# Side-chain replacements in a minibinder against KdsC

A lysine near the C-terminus of KdsC offers a binder a positive charge, a long aliphatic stem and an accessible backbone. It borders the site considered here on this bacterial enzyme, 3-deoxy-D-manno-octulosonate 8-phosphate phosphatase. All structures and binding effects below are computed, and none comes from a bench measurement.

Target sequence: MISKTSIKLFITDVDGTLTDGGMYYTKDGEYMKKFNTRDAFGLRLLQDAGIHVAIITGEDSDIVRARAAKMGISKVFLGVSNKLPLVETLCSELNIGLNNVAYIGDDLNDLQVIQNVGLSFAVADAEPQIQSNAGITTLKNGGHGAVREAVNYVLNLKDS

Starting 64-residue binder: MRFAVMAARVNPNGAKRLIRFLLDDGYTAEELLEDAEAQVDRYMSREDFEKFKRYLREVERERQ

Computed backbone of the complex, before any changes:
Amino acid sequence: MISKTSIKLFITDVDGTLTDGGMYYTKDGEYMKKFNTRDAFGLRLLQDAGIHVAIITGEDSDIVRARAAKMGISKVFLGVSNKLPLVETLCSELNIGLNNVAYIGDDLNDLQVIQNVGLSFAVADAEPQIQSNAGITTLKNGGHGAVREAVNYVLNLKDS
Amino acid sequence: MRFAVMAARVNPNGAKRLIRFLLDDGYTAEELLEDAEAQVDRYMSREDFEKFKRYLREVERERQ
């Protein structure tokens, strides 16, 4: 019996993926991030289709916490330095394989995940090493609809 | 909307992983070639299309 490879978990990075990578700082820390409404609606479409959605970021950010809550995303993992073990844990908890995971990112801390999941995306302005190792490079930049583009790809796969 | 073999560029690691995923997901090699060819001169150069065809053959061979 051939195992199914359909996507059951979609994971996105935040800075440089859901955002354009711009950081708005004061002496007291980061105070603002700019997100894209098309990405948010796309992530909702995934949830409506029964695909689990997670956010994994190296930053511990109250802004990200608030944005995720607004989007109804409960799988939010902040301050994560090594993303692949966490993705493996999520797969175990969901009783799925890495081949059932779609991941989108932009920088070197995404590389191990990108090299090990079934379907991987680099945003158009991602680091070259990420682009060269992802299955797909989006046409749009981070923060400008790249995540929505990846969502649309996933939702249009034959196995849906 | 066609499932694009979007931006399959140059790098064999990324391209072969995508091809393997799509074949495992139920696409045929013929469907992948048709989709890739439809992208030539918009999102994929003729040179990259020839590389894509080579990688597809390699992945098919590896799966036998």

Each mutant is compared with the parent sequence, meaning the best design up to that point. Replacements are always in the binder.

## Phenylalanine 3 to tyrosine

Phe3, in the first helix, only grazes target Tyr153. Swap in tyrosine and predicted binding stays about the same, so the parent stands. The new ring also just brushes Tyr153, and its hydroxyl apparently adds little.

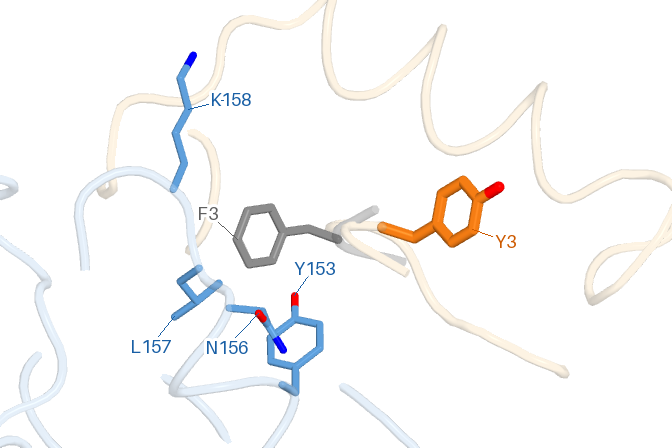
Phenylalanine 3 to tyrosine near Tyr153 and Asn156, with the old side chain gray, the new one orange and target residues blue. The close-ups each come from a single predicted structure, whose polar contacts are dashed; a bond that most other predictions lack is treated as absent in the text.

## Glutamate 31 to lysine

Glu31, in the third helix, forms a salt bridge with target Lys158. The lysine mutant is predicted to grip less tightly and is dropped. Lys31 finds no steady partner, the pose shifts, and binder Tyr27 leaves Lys158 for Leu157. Turning an attractive charge pair into a repulsive one is the likely cause.

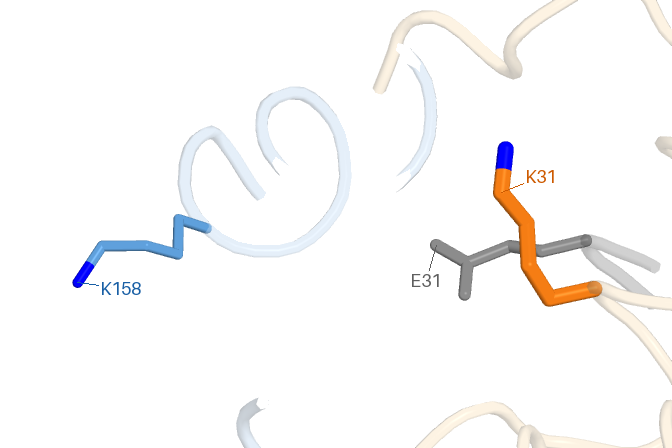
Glutamate 31 to lysine, beside target Lys158.

## Arginine 17 to alanine and leucine 22 to phenylalanine

In the second helix, Arg17 hydrogen-bonds to the backbone of target Asn133, while Leu22 lightly touches Tyr153 and Leu157. The model says this pair greatly weakens the interface, and it is discarded. No reliable pose emerges. Losing arginine's reach or crowding in a ring could each be responsible.

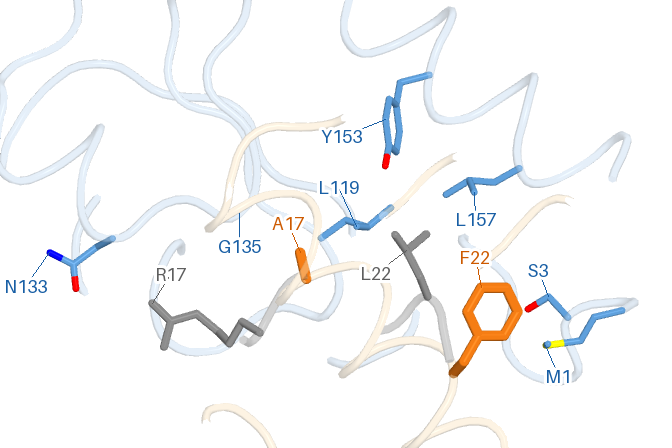
Arginine 17 to alanine and leucine 22 to phenylalanine, with target Asn133, Tyr153 and Leu157.

## Arginine 17 to asparagine and phenylalanine 21 to leucine

Arg17 bonds to target Asn133, and its helix neighbor Phe21 rests against Ile7, Gly118, Leu119 and Leu157. Predicted affinity drops sharply, so the parent stays. The binder cannot be placed with confidence. Both new side chains are smaller and may fall short of their partners, though their effects cannot be separated.

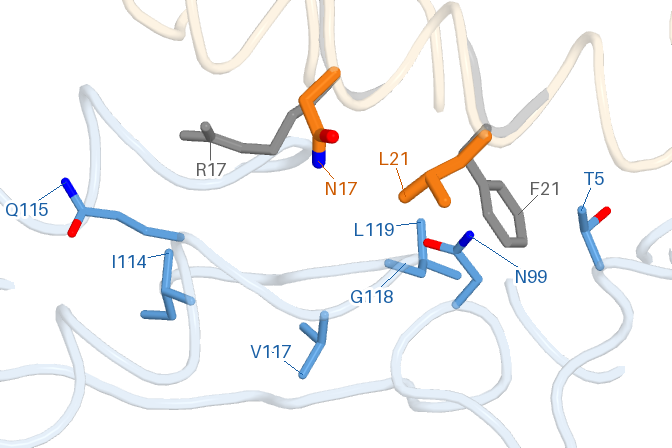
Arginine 17 to asparagine and phenylalanine 21 to leucine, overlaid on the parent's pose near target Gln115, Gly118 and Leu119.

## Leucine 18 to lysine

Leu18, in the second helix, lies against target Gly135 and Ile136. With lysine, the model expects binding to fall steeply, and the mutant is rejected. There is no dependable pose, plausibly because this nonpolar surface cannot compensate for stripping water from a charge.

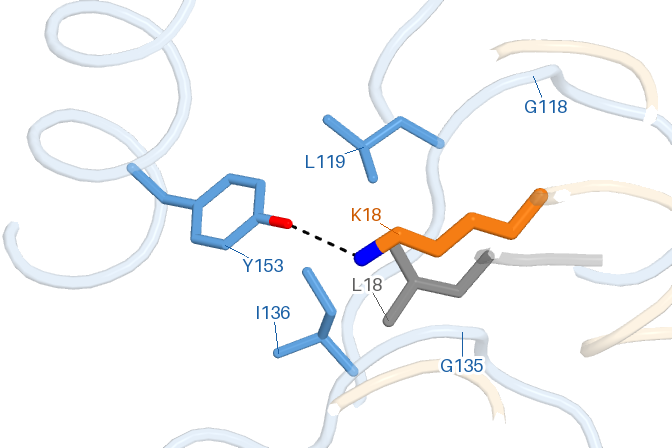
Leucine 18 to lysine, facing target Gly135 and Ile136.

## Tyrosine 27 to histidine

Tyr27, in a loop, leans on target Lys158 and hydrogen-bonds to its backbone. Histidine is predicted to make a less potent binder and is not kept. It merely skims Leu157 and Ser160, and the salt bridge from binder Glu31 disappears too. Tyrosine's longer side chain may hold Lys158 in position for that bridge.

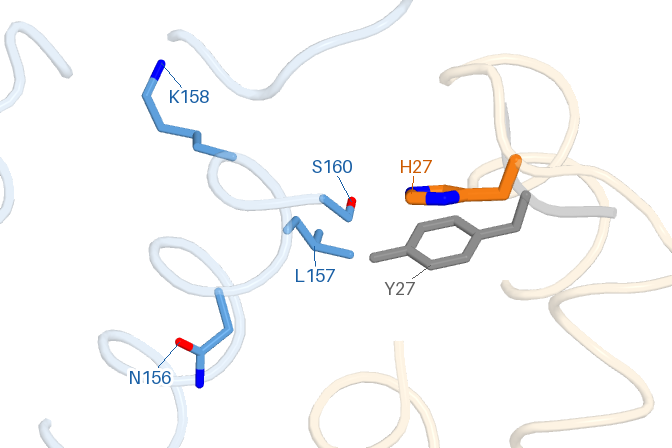
Tyrosine 27 to histidine, near target Leu157, Lys158 and Ser160.

## Aspartate 25 to alanine

Asp25, in the second helix, sits close to another negative charge, target Asp159. Put in alanine and the binder ends up stronger in the prediction, becoming the new parent. Ala25 has only a glancing contact with Thr5, while binder Arg17 gains packing against Gln115. The benefit probably comes from relieving repulsion.

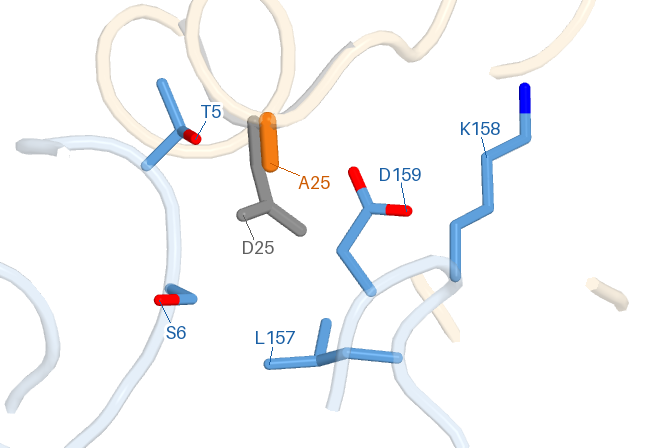
Aspartate 25 to alanine, near target Thr5 and Asp159.

## Alanine 8 to phenylalanine and leucine 18 to lysine

Ala8, in the first helix, has no lasting target contact, and Leu18 covers target Gly135 and Ile136. This form has a far looser predicted grip and is set aside. Phe8 finds no partner, while Lys18 still lies on the same residues. Given the earlier lysine mutant, a poorly solvated charge is the main suspect.

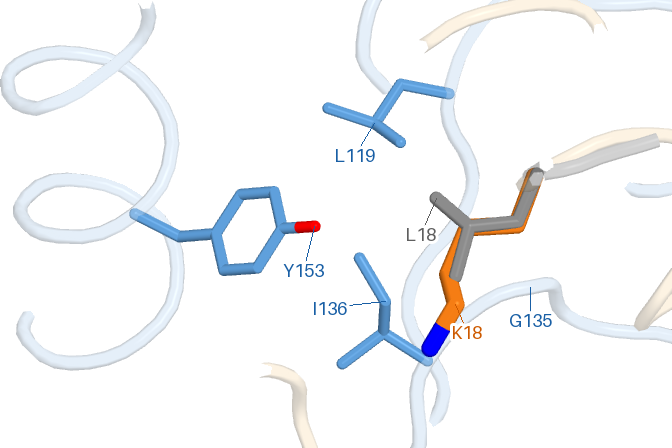
Leucine 18 to lysine in this double mutant, against target Gly135 and Ile136.

## Methionine 6 to glutamine and valine 10 to lysine

Met6, in the first helix, packs against target Glu149 in the current parent, and the loop residue Val10 makes no steady contact. The model says the pair strengthens the interface, so both carry forward.

Gln6 lies on Ile136 and hydrogen-bonds to the Thr137 backbone. Lys10 runs along Ser132, Ala134 and Ile136, bonding to Thr137 and the backbones of Gln131 and Ala134. Binder Met1 and Asn11 also gain hydrogen bonds. Long side chains with polar tips seem to suit this stretch of accessible backbone, but this mutant cannot divide the credit.

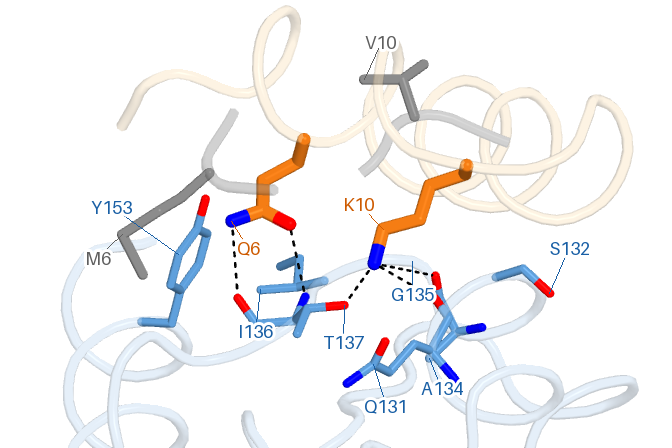
Methionine 6 to glutamine and valine 10 to lysine, along target Gln131, Ser132, Ala134, Ile136 and Thr137.

## Methionine 1 to histidine

The N-terminal Met1 touches target Asn156 and bonds through its backbone to Tyr153. Predicted affinity is essentially flat with histidine, and the parent is retained. His1 only brushes those residues, which suggests the original contacts contribute little.

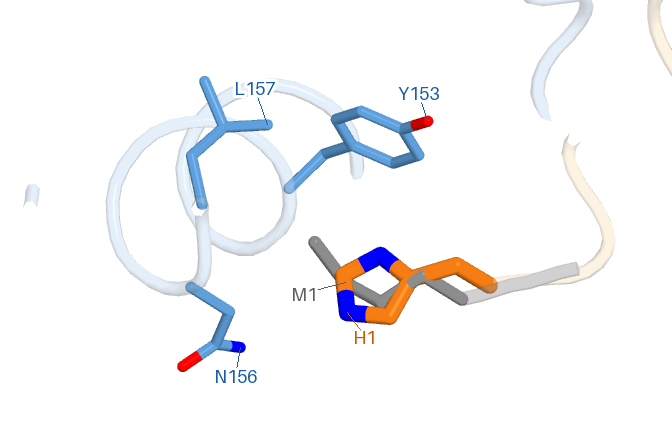
Methionine 1 to histidine, near target Tyr153 and Asn156.

## Arginine 2 to serine

Arg2, just before the first helix, has no steady target contact. For serine, the model expects binding to rise, and this becomes the parent. Ser2 makes no contact either, but binder Phe3 gains Ile136, Gln6 bonds to Tyr153 and Phe21 reaches Thr5, while Met1 lets go of Asn156. Serine often caps helix starts, so it may help seat this one.

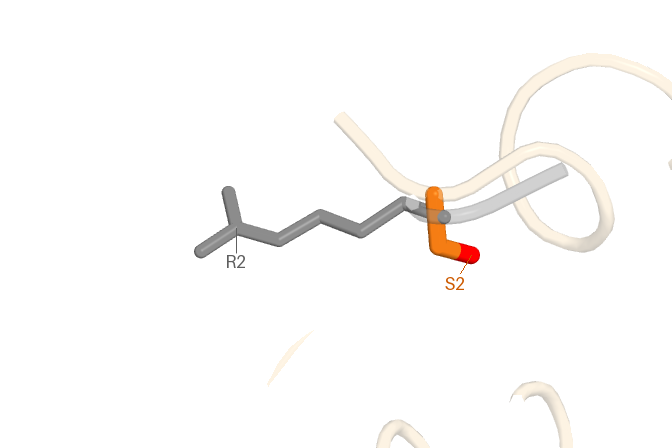
Arginine 2 to serine, with no target residue close enough to draw.

## Asparagine 11 to isoleucine

Asn11, in a loop, hydrogen-bonds to target Asn133 and pairs backbone to backbone with Ser132. Isoleucine lowers the predicted binding potency and is dropped. It keeps the backbone pairing and packs against Ser132, but its side chain cannot hydrogen-bond. Binder Arg17 also loses its bond to Asn133, Gln6 its bond to Tyr153, and Phe3 its contact with Ile136, so the amide may help align the wider interface.

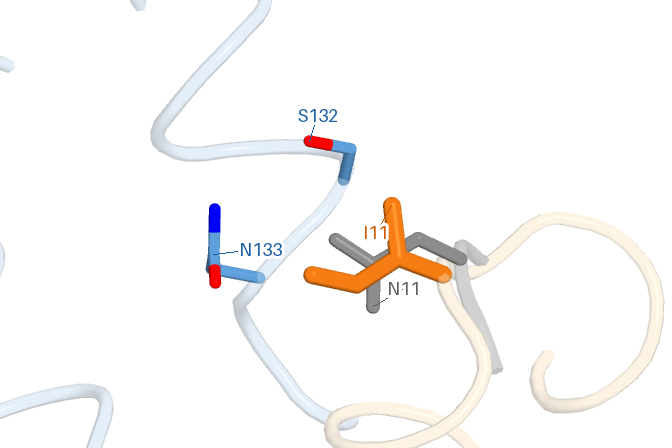
Asparagine 11 to isoleucine, beside target Ser132 and Asn133.

## Alanine 15 to glycine

Ala15, in the second helix, has no persistent target contact. Swap in glycine and the result is a stronger predicted binder, which takes over as parent. Gly15 has no partner either, though binder Arg17 trades its hydrogen bond to Asn133 for one to the Gln115 backbone. Glycine usually destabilizes helices, and the contacts do not clearly explain this gain.

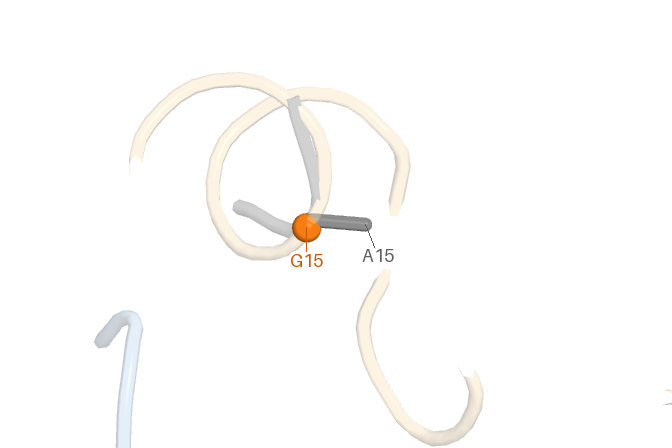
Alanine 15 to glycine, with no target residue within drawing range.

## Glutamine 6 to methionine

Gln6 rests on target Ile136 and hydrogen-bonds to Tyr153 and the Thr137 backbone. The methionine form is predicted to grip far less tightly, so glutamine stays. Met6 packs against Ile136 and Tyr153 without those bonds, while binder Met1 loses its Tyr153 bond and Phe3 leaves Ile136. This isolates position 6 and suggests its amide anchors the first helix.

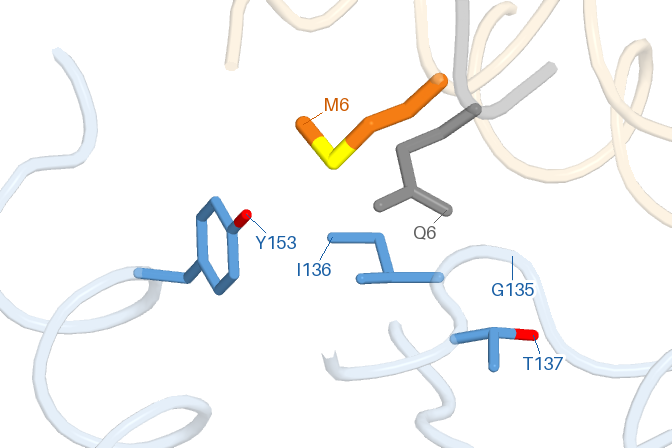
Glutamine 6 to methionine, among target Ile136, Thr137 and Tyr153.

## Arginine 17 to glutamate

Arg17 now lies against target Gln115 and bonds to its backbone. The model says glutamate severely weakens the interface, and the parent stands. No trustworthy pose is found. Glutamate is shorter and cannot donate a hydrogen bond to a backbone carbonyl, which probably matters here.

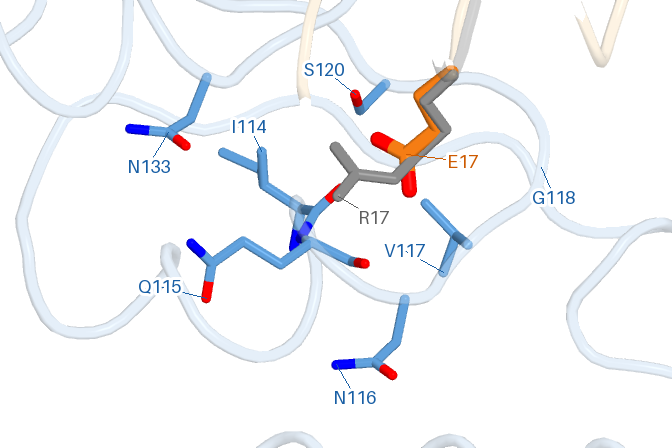
Arginine 17 to glutamate, overlaid on the parent's pose near target Gln115 and Asn133.

## Arginine 17 to glutamate and glutamate 31 to aspartate

Arg17 engages target Gln115, and Glu31 pairs with Lys158. Computed affinity is far down, and neither replacement is kept. The pose is again uncertain. Glu17 alone produces such a loss, so little can be said about the shorter acid at position 31.

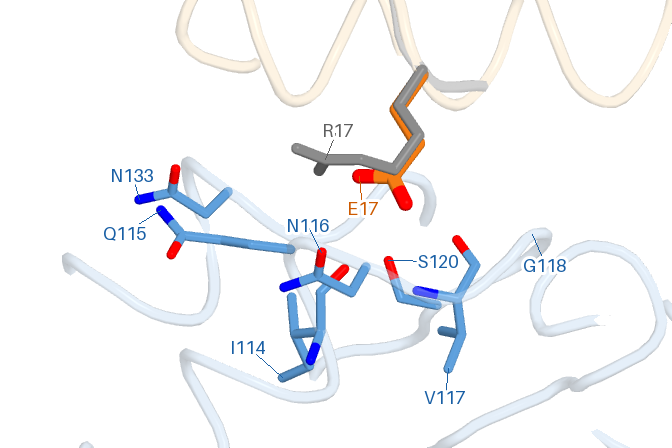
Arginine 17 to glutamate in this double mutant, overlaid on the parent's pose near target Gln115 and Asn133.

## What the predictions favor on KdsC

The best design carries arginine 2 to serine, methionine 6 to glutamine, valine 10 to lysine, alanine 15 to glycine and aspartate 25 to alanine. It is predicted to bind far better than the start, with a confidently modelled interface.

Final sequence: MSFAVQAARKNPNGGKRLIRFLLDAGYTAEELLEDAEAQVDRYMSREDFEKFKRYLREVERERQ

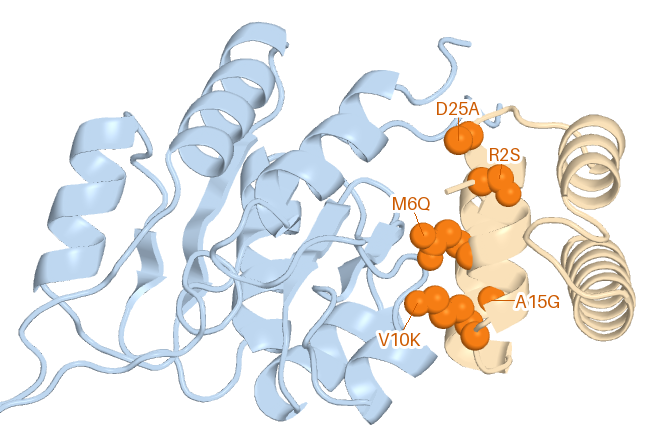
The final complex, with the target pale blue, the binder pale orange and side chains that differ from the start as orange spheres.

The predictions favor a nonpolar center on the binder, with Leu18 over target Gly135 and Ile136, and Phe21 against Ile7, Leu119 and Leu157. Around it they favor hydrogen-bonding side chains: Gln6 and Lys10 toward the target's Gln131 to Thr137 stretch, Asn11 toward Asn133, and Arg17 toward Gln115. Phe21 and Lys10 are supported mainly by their contacts, since neither is varied alone. Target Lys158 appears best served by tyrosine at binder position 27 together with glutamate at 31.

The modelled liabilities are lysine at 18, an acid at 17, nonpolar replacements for the amides at 6 and 11, and like charges facing target Lys158 or Asp159. Positions 1 and 3 tolerate the replacements tried, while small residues at 2 and 15 seem to help without touching the target.